Researcher: What surface does this nanobody cover? The target is a ubiquitin-like protein from Armillaria.

Target sequence: MSTVASSSQLSPPPKFETDDDELVSNSDSITLKVLASTGHEKTFKLKSSTSLRKLFHVYAQTTGKDIDTLKFIYEGQRLNPHYTPKMYSMENEDTIDVMLEQIGGMARK

Starting nanobody: QVQLVESGGALVQPGGSLRLSCAASGFISNINLLRWYRQAPGKEREWVAGMEVEVGILSYEDSVKGRFTISRDDARNTVYLQMNSLKPEDTAVYYCNVESTDEYWGQGTQVTVSS

Backbone model:
């Protein structure tokens, strides 16, 4: 017991992965449906803390549409892309409606 | 250059399960999307499931939601498609697709669901 190697072996390897992800992710995950006016529906699973802008981007990429032409509605409200599902208190299996943004309505001059 | 190789396709009975795997022969940088497609006889290839890599958004075609799960291992070497409760309508050649700076396709693996 004459060695005090304890001080020379203190190289703290940050080891925290730990796990956790499974259970916590499970409670943070939410499944949402995005329903187009055509009746087509796509289901997305994401963390409830993820920005809605990212969800909209993934939807546009998946459907081959230009995100600037799309409008996303939840319970009658247009969604703010900077907010998250958690901020809107969304629940599993909730539906977001997507429709074309009316751009360039040439009805008037 | 880098090739994607799918495996795990087989003949199974309705209600059965299969797990498809997709491995790349080399490194692919800057992956944005990991996707599975399928093509049934006489039909056009259709998207089935996807994973956006940056934040982990998973997406599924309506006909497979709740039955299929896309995933990958922590080292990002292999992409999986777990297929449960298989139906005859799931019979198709399944293709792995990776979108990065370039787009990569596998050669496909046959899944046949038949009683």
């Amino acid at each position: 017991m004459s060695t005090v190697a304890s001080s020379s072996q203190l190289s703290p390897p940050p080891k925290f992965e730990t796990d956790d992800d499974e259970l916590v992710s499970n409670s943070d995950s939410i499944t949402l449906k995005v329903l187009a006016s055509t009746g087509h529906e796509k289901t997305f699973k994401l963390k409830s803390s993820t920005s809605l802008r990212k969800l909209f981007h993934v939807y546009a990429q998946t459907t081959g549409k230009d995100i600037d032409t799309l409008k996303f509605i939840y319970e009658g409200q247009r969604l703010n892309p900077h907010y998250t599902p958690k901020m809107y208190s969304m629940e599993n299996e909730d539906t977001i409606d997507v429709m074309l943004e009316q751009i360039g309505g040439m009805a008037r001059k | 250059q880098v090739q994607l190789v799918e495996s795990g396709g087989a003949l199974v009975q309705p209600g059965g399960s299969l797990r498809l795997s997709c491995a790349a022969s080399g490194f692919i940088s800057n992956i944005n999307l990991l996707r599975w497609y399928r093509q049934a006889p006489g039909k056009e290839r259709e998207w089935v499931a996807g994973m956006e890599v940056e934040v982990g958004i998973l997406s599924y075609e309506d006909s497979v939601k709740g039955r299929f799960t896309i995933s990958r291992d922590d080292a990002r070497n292999t992409v999986y498609l777990q297929m449960n409760s298989l139906k005859p309508e799931d019979t198709a050649v399944y293709y792995c697709n990776v979108e990065s700076t370039d787009e990569y396709w596998g050669q496909g693996t046959q899944v046949t669901v038949s009683s």

Modeller: It covers a strand and the neighbouring helix. The target's strand carries E41 to K45, and its helix presents K54, V58, Q61 and T62. Numbering is sequential along each chain, not an antibody scheme. All structures and outcomes here are computed, and none is measured.

Researcher: What do G56E, I57F and L58E do in the binder's CDR2?

Modeller: G56 grazes the target's K45, I57 rests against its F44, K54 and V58, and L58 pairs with K45 through the backbone. Computed binding goes down, and the variant has no reliable placement. Phenylalanine may crowd the space between strand and helix, but either glutamate could also be responsible.

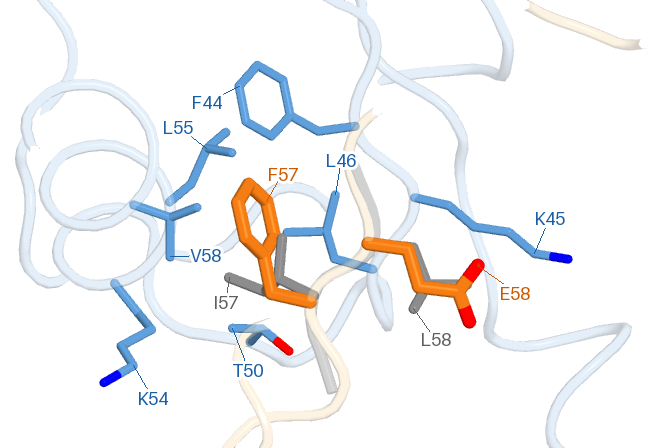
I57F and L58E laid onto the earlier pose near F44, K45 and V58, with old side chains gray, new ones orange and target residues blue. Dashes in these pictures mark polar contacts in a single prediction; only those that persist from model to model count as bonds in the text.

Researcher: What about L33S with S59H?

Modeller: L33, in CDR1, touches the target's Q61, and S59, in CDR2, sits against its F44. Predicted affinity is lower, with no dependable pose. Histidine may be too large beside F44, though the two edits cannot be separated.

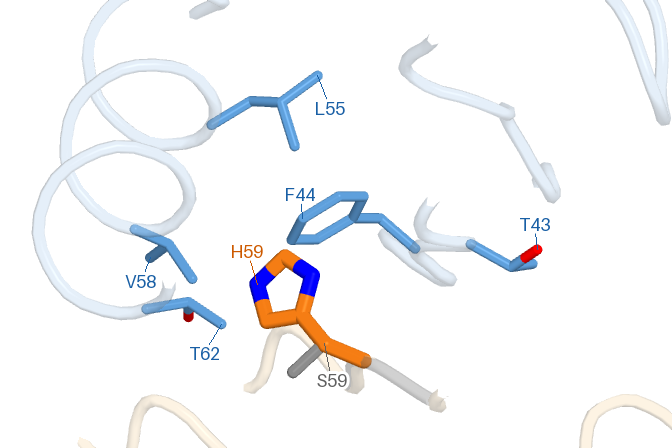
S59H laid onto the earlier pose near the target's F44, V58 and T62.

Researcher: And L33H alone?

Modeller: This replaces the leucine against the target's Q61. The modelled interface improves, making this the working design. H33 only brushes Q61, so contacts do not explain the gain. A polar ring may suit that polar neighbour better.

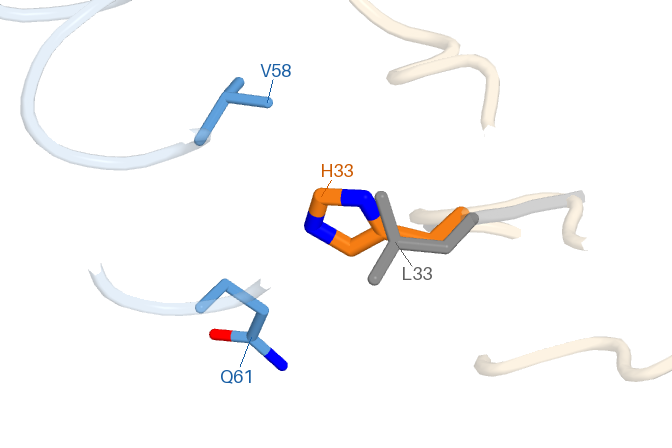
L33H beside the target's V58 and Q61.

Researcher: How do V55E and G56V fare?

Modeller: In CDR2, V55 lies against the target's T50 and K54, while G56 skims K45. The calculation favors the pair, and both carry forward. E55 keeps those contacts and hydrogen-bonds to T50, while V56 lightly touches K45 and L46. An acid plausibly suits a hydroxyl and a lysine, although valine could contribute by restricting the loop.

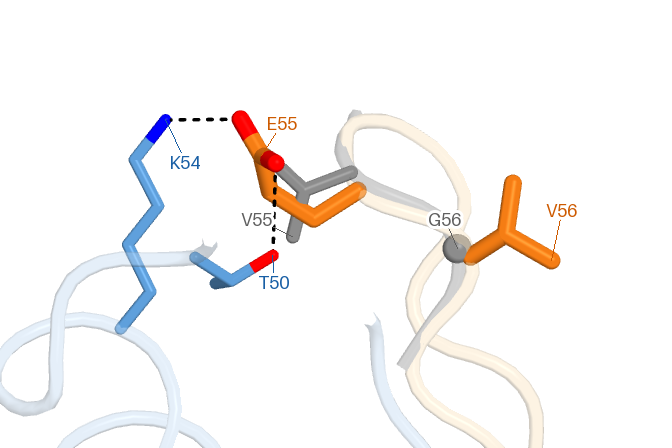
V55E and G56V with the target's T50 and K54.

Researcher: Suppose we combine R35K, L58S and S59T.

Modeller: R35, in CDR1, just reaches the target's Q61. L58 pairs with K45, and S59 meets F44. Computed binding goes down sharply, and the pose is uncertain. Changing adjacent residues may unsettle the strand pairing, but no single edit can be blamed.

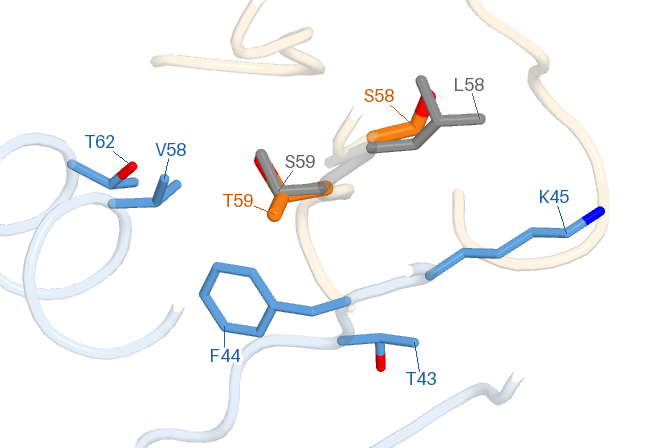
L58S and S59T laid onto the earlier pose along the target's T43, F44 and K45.

Researcher: What does L58P do by itself?

Modeller: L58 meets the target's K45 through both side chain and backbone. The modelled interface deteriorates severely, leaving no trustworthy pose. Proline lacks a backbone NH and restricts the chain's shape, so it probably disrupts the pairing.

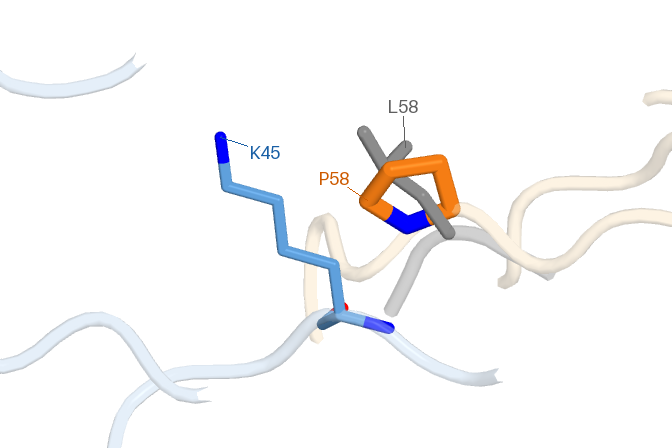
L58P laid onto the earlier pose beside the target's K45.

Researcher: How about E55I with S59T?

Modeller: E55 hydrogen-bonds to the target's T50 and leans on K54, and S59 contacts F44. Predicted affinity is much lower, and the placement is unreliable. Isoleucine cannot make that hydrogen bond, and threonine's extra methyl may crowd F44. Either could matter.

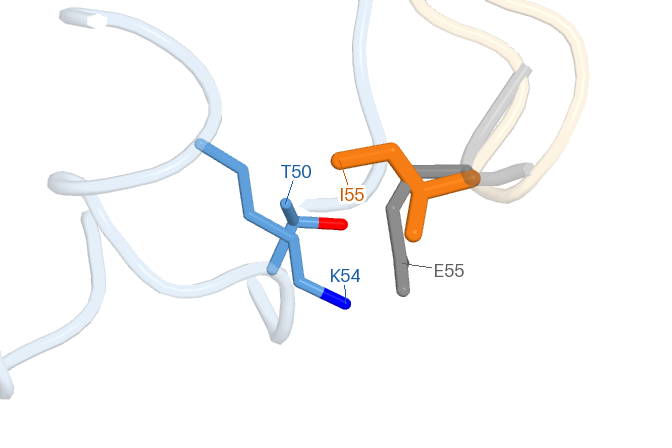
E55I laid onto the earlier pose near the target's T50 and K54.

Researcher: What happens with I57L, L58M and S59I?

Modeller: I57 now nestles among the target's L46, K54, L55 and V58, with L58 at K45 and S59 at F44. The variant is strongly disfavored by the calculation, and its pose is doubtful. All three replacements are hydrophobic, which suggests that shape matters here as well as greasiness.

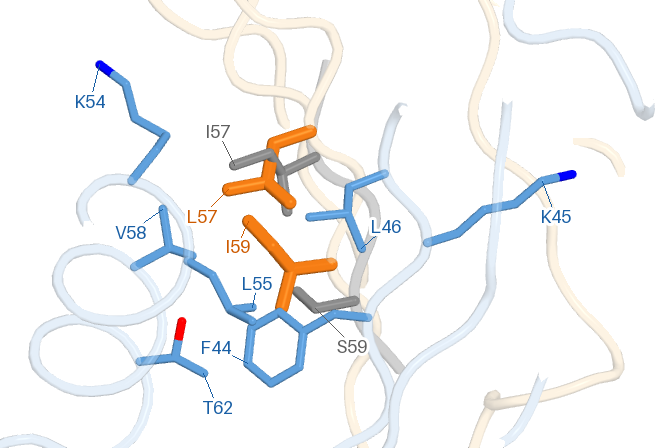
I57L and S59I near the target's F44, L46, L55 and V58.

Researcher: And L58G with S59K?

Modeller: These again replace the residues against the target's K45 and F44. Computed binding falls steeply, with no convincing placement. Glycine may loosen the paired backbone, and lysine may force a long, charged side chain into a hydrophobic spot.

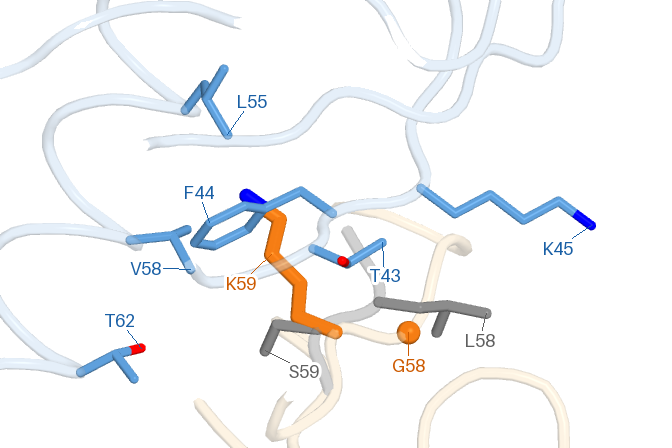
L58G and S59K laid onto the earlier pose near the target's F44, K45 and V58.

Researcher: What comes of E55Y and L58I?

Modeller: E55 touches the target's T50 and K54, and L58 runs alongside K45. The modelled interface deteriorates greatly, and no pose can be trusted. Losing the acid near K54 could be costly, as could branching next to the paired backbone.

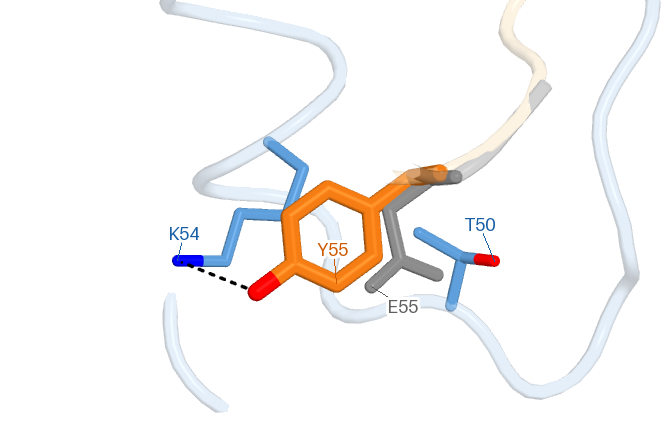
E55Y beside the target's T50 and K54.

Researcher: Consider V56W, S59L and E99S.

Modeller: V56 grazes the target's K45 and L46, S59 meets F44, and E99, in CDR3, brushes Q61. Predicted affinity is far lower, and the pose is unresolved. Leucine fits a pattern of larger residues faring poorly at position 59, though always alongside other edits.

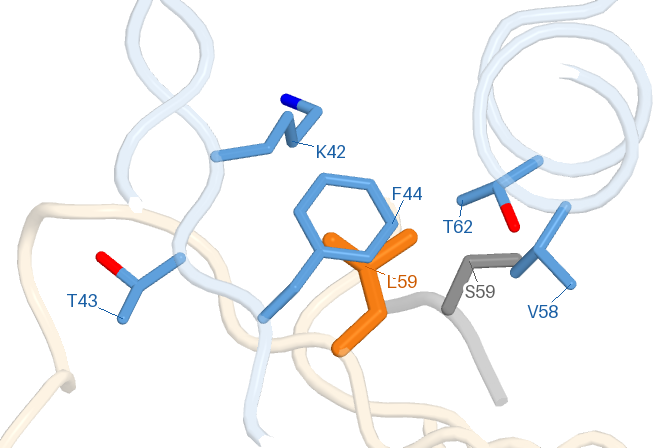
S59L near the target's F44, V58 and T62.

Researcher: What about R35K, E55D and S59A?

Modeller: R35 has slight contact with the target's Q61, E55 hydrogen-bonds to T50, and S59 rests on F44. Computed binding goes up, and all three edits enter the working design. K35 and E99 now hydrogen-bond to Q61, D55 trades T50 for a salt bridge to K54, and A59 stays against F44. The binder loses a hydrogen bond from H33 to Q61 and a salt bridge from E54 to K54. Alanine may suit the aromatic neighbour better than serine, but the credit cannot be divided.

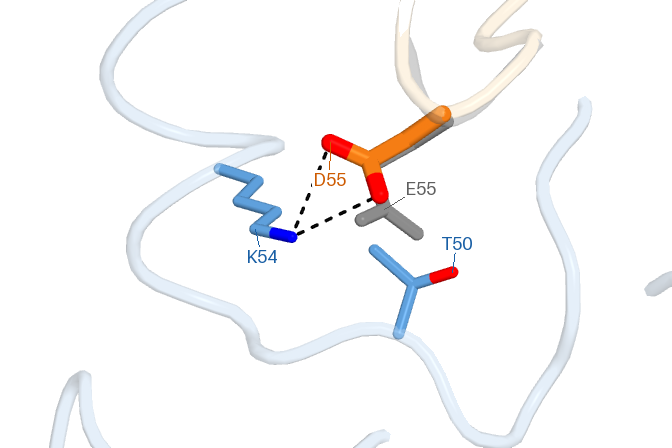
E55D beside the target's T50 and K54.

Researcher: How do D55E, I57M and A59S compare?

Modeller: D55 forms a salt bridge with the target's K54, I57 touches L46, K54 and V58, and A59 contacts F44. The calculation heavily disfavors this variant. The pose shifts: E55 lies against T50, M57 adds F44 and L55, and S59 still meets F44. The binder's E52 gains a salt bridge to K54, while H33 takes over from K35 in hydrogen-bonding to Q61. These contacts do not readily explain so large a drop.

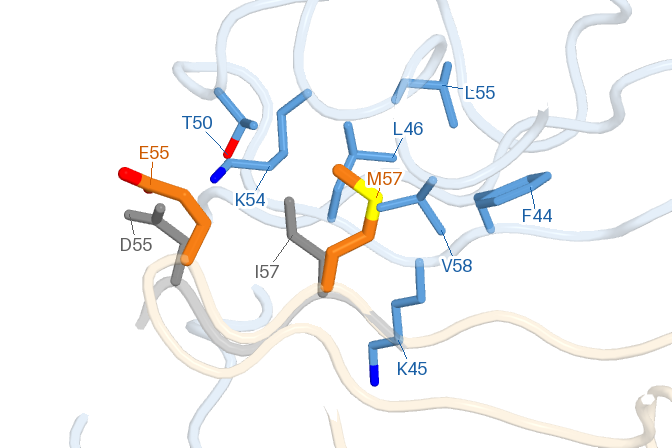
I57M and D55E near the target's F44, T50, K54 and V58, with the old binder laid onto the new pose.

Researcher: And K35Y with D55E and I57M?

Modeller: K35 hydrogen-bonds to the target's Q61, and D55 and I57 start as just described. Predicted affinity is higher, so this becomes the working design. Y35 lies against Q61, E55 touches T50 and K54, and M57 spans F44, L46, K54, L55 and V58. E52 leaves V58 for a salt bridge with K54, H33 moves from Q61 to H57, and L58 loses its side-chain contact with K45. Flexible methionine may fill the groove well, but the previous variant has it too. The contrast between them points to Y35, A59 or both.

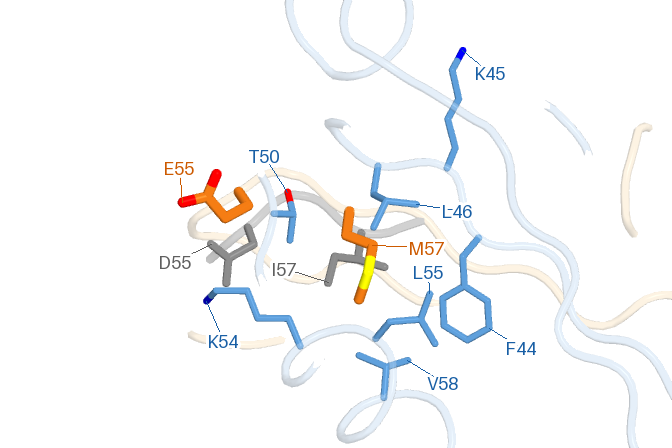
I57M and D55E near the target's F44, L46, T50, K54, L55 and V58.

Researcher: What do E52L, L58K and E99I do?

Modeller: E52, in CDR2, holds that salt bridge to the target's K54. L58 touches V24 and pairs with K45, and E99 skims H57 and Q61. Computed binding goes down a long way, without a reliable pose. Removing an acid and adding a lysine plausibly works against this lysine-rich surface.

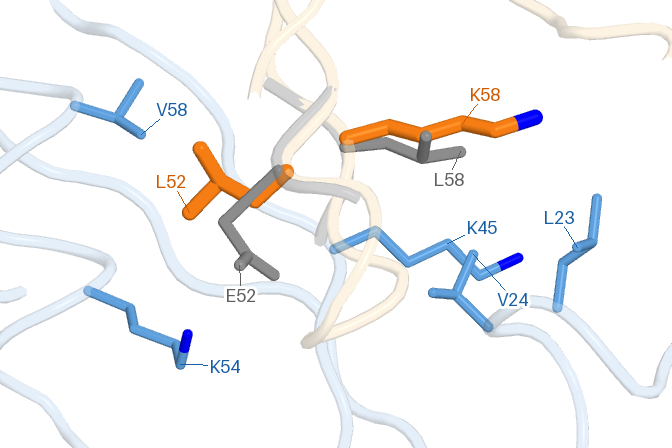
L58K and E52L laid onto the earlier pose near the target's V24, K45 and K54.

Researcher: How about Y35R with L58I?

Modeller: Y35 rests on the target's Q61, and L58 meets V24 and K45. The modelled interface deteriorates markedly, and the placement is uncertain. Arginine may cover the helix less well than tyrosine, but L58I also appears in an earlier disfavored pair, so the cause stays open.

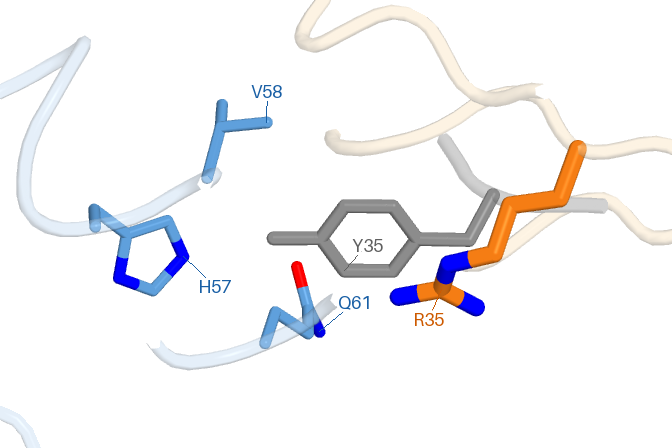
Y35R near the target's H57, V58 and Q61.

Researcher: What happens with V56L, L58Y and E99I?

Modeller: V56 brushes the target's L23, V24 and K45, L58 touches V24 and pairs with K45, and E99 grazes H57 and Q61. The variant is favored by the calculation and becomes the working design. L56 skims K45, Y58 keeps the backbone hydrogen bond, and I99 settles against Q61. Y35 gains T62, while H33 loses H57. Closer packing on the helix may help, though no edit is isolated. E99I's earlier company in a disfavored variant shows that it is no guarantee.

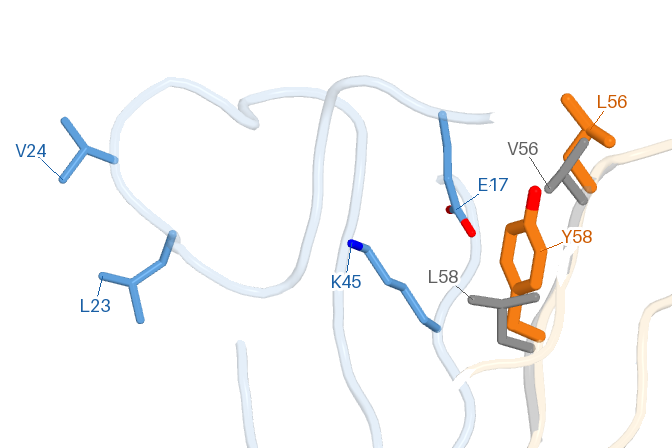
L58Y and V56L near the target's L23, V24 and K45.

Researcher: Which design is best overall?

Modeller: That last variant, with a confidently modelled interface and far higher predicted affinity than the start. It carries L33H, R35Y, V55E, G56L, I57M, L58Y, S59A and E99I.

Final sequence: QVQLVESGGALVQPGGSLRLSCAASGFISNINHLYWYRQAPGKEREWVAGMEVEELMYAYEDSVKGRFTISRDDARNTVYLQMNSLKPEDTAVYYCNVISTDEYWGQGTQVTVSS

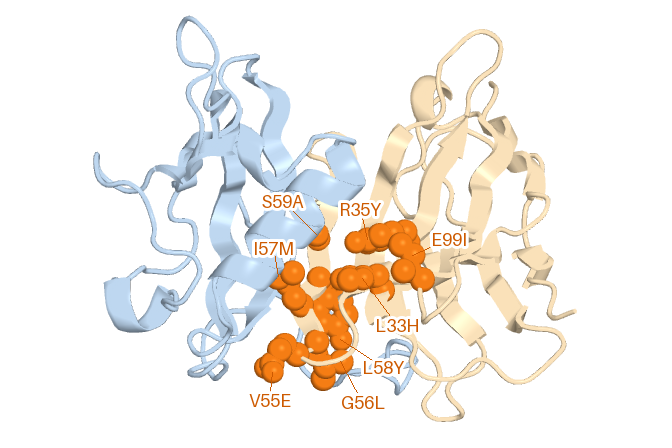
The final complex, with the target pale blue, the binder pale orange and side chains that differ from the start as orange spheres.

Researcher: So what does this target want from a binder?

Modeller: The predictions favor backbone pairing along its strand, from the binder's Y58 to K45, Y60 to T43 and D62 to E41. Between strand and helix, they favor a hydrophobic residue at 57, here methionine, and a small one at 59, here alanine against F44. Around the target's K54 they favor acids: E52 and E54 form salt bridges, and E55 lies between it and T50. Further along the helix, Y35 covers V58, Q61 and T62 and hydrogen-bonds to Q61, I99 adds nonpolar contact, and histidine is preferred to leucine at 33. The framework contributes W47 against K42 and T62, with salt bridges from E61 to K42 and K65 to E41.

The clearest thing to avoid is proline at 58. The predictions also lean against anything larger than serine at 59 and against removing the acids at 52 or 55, although those lessons come from combined edits.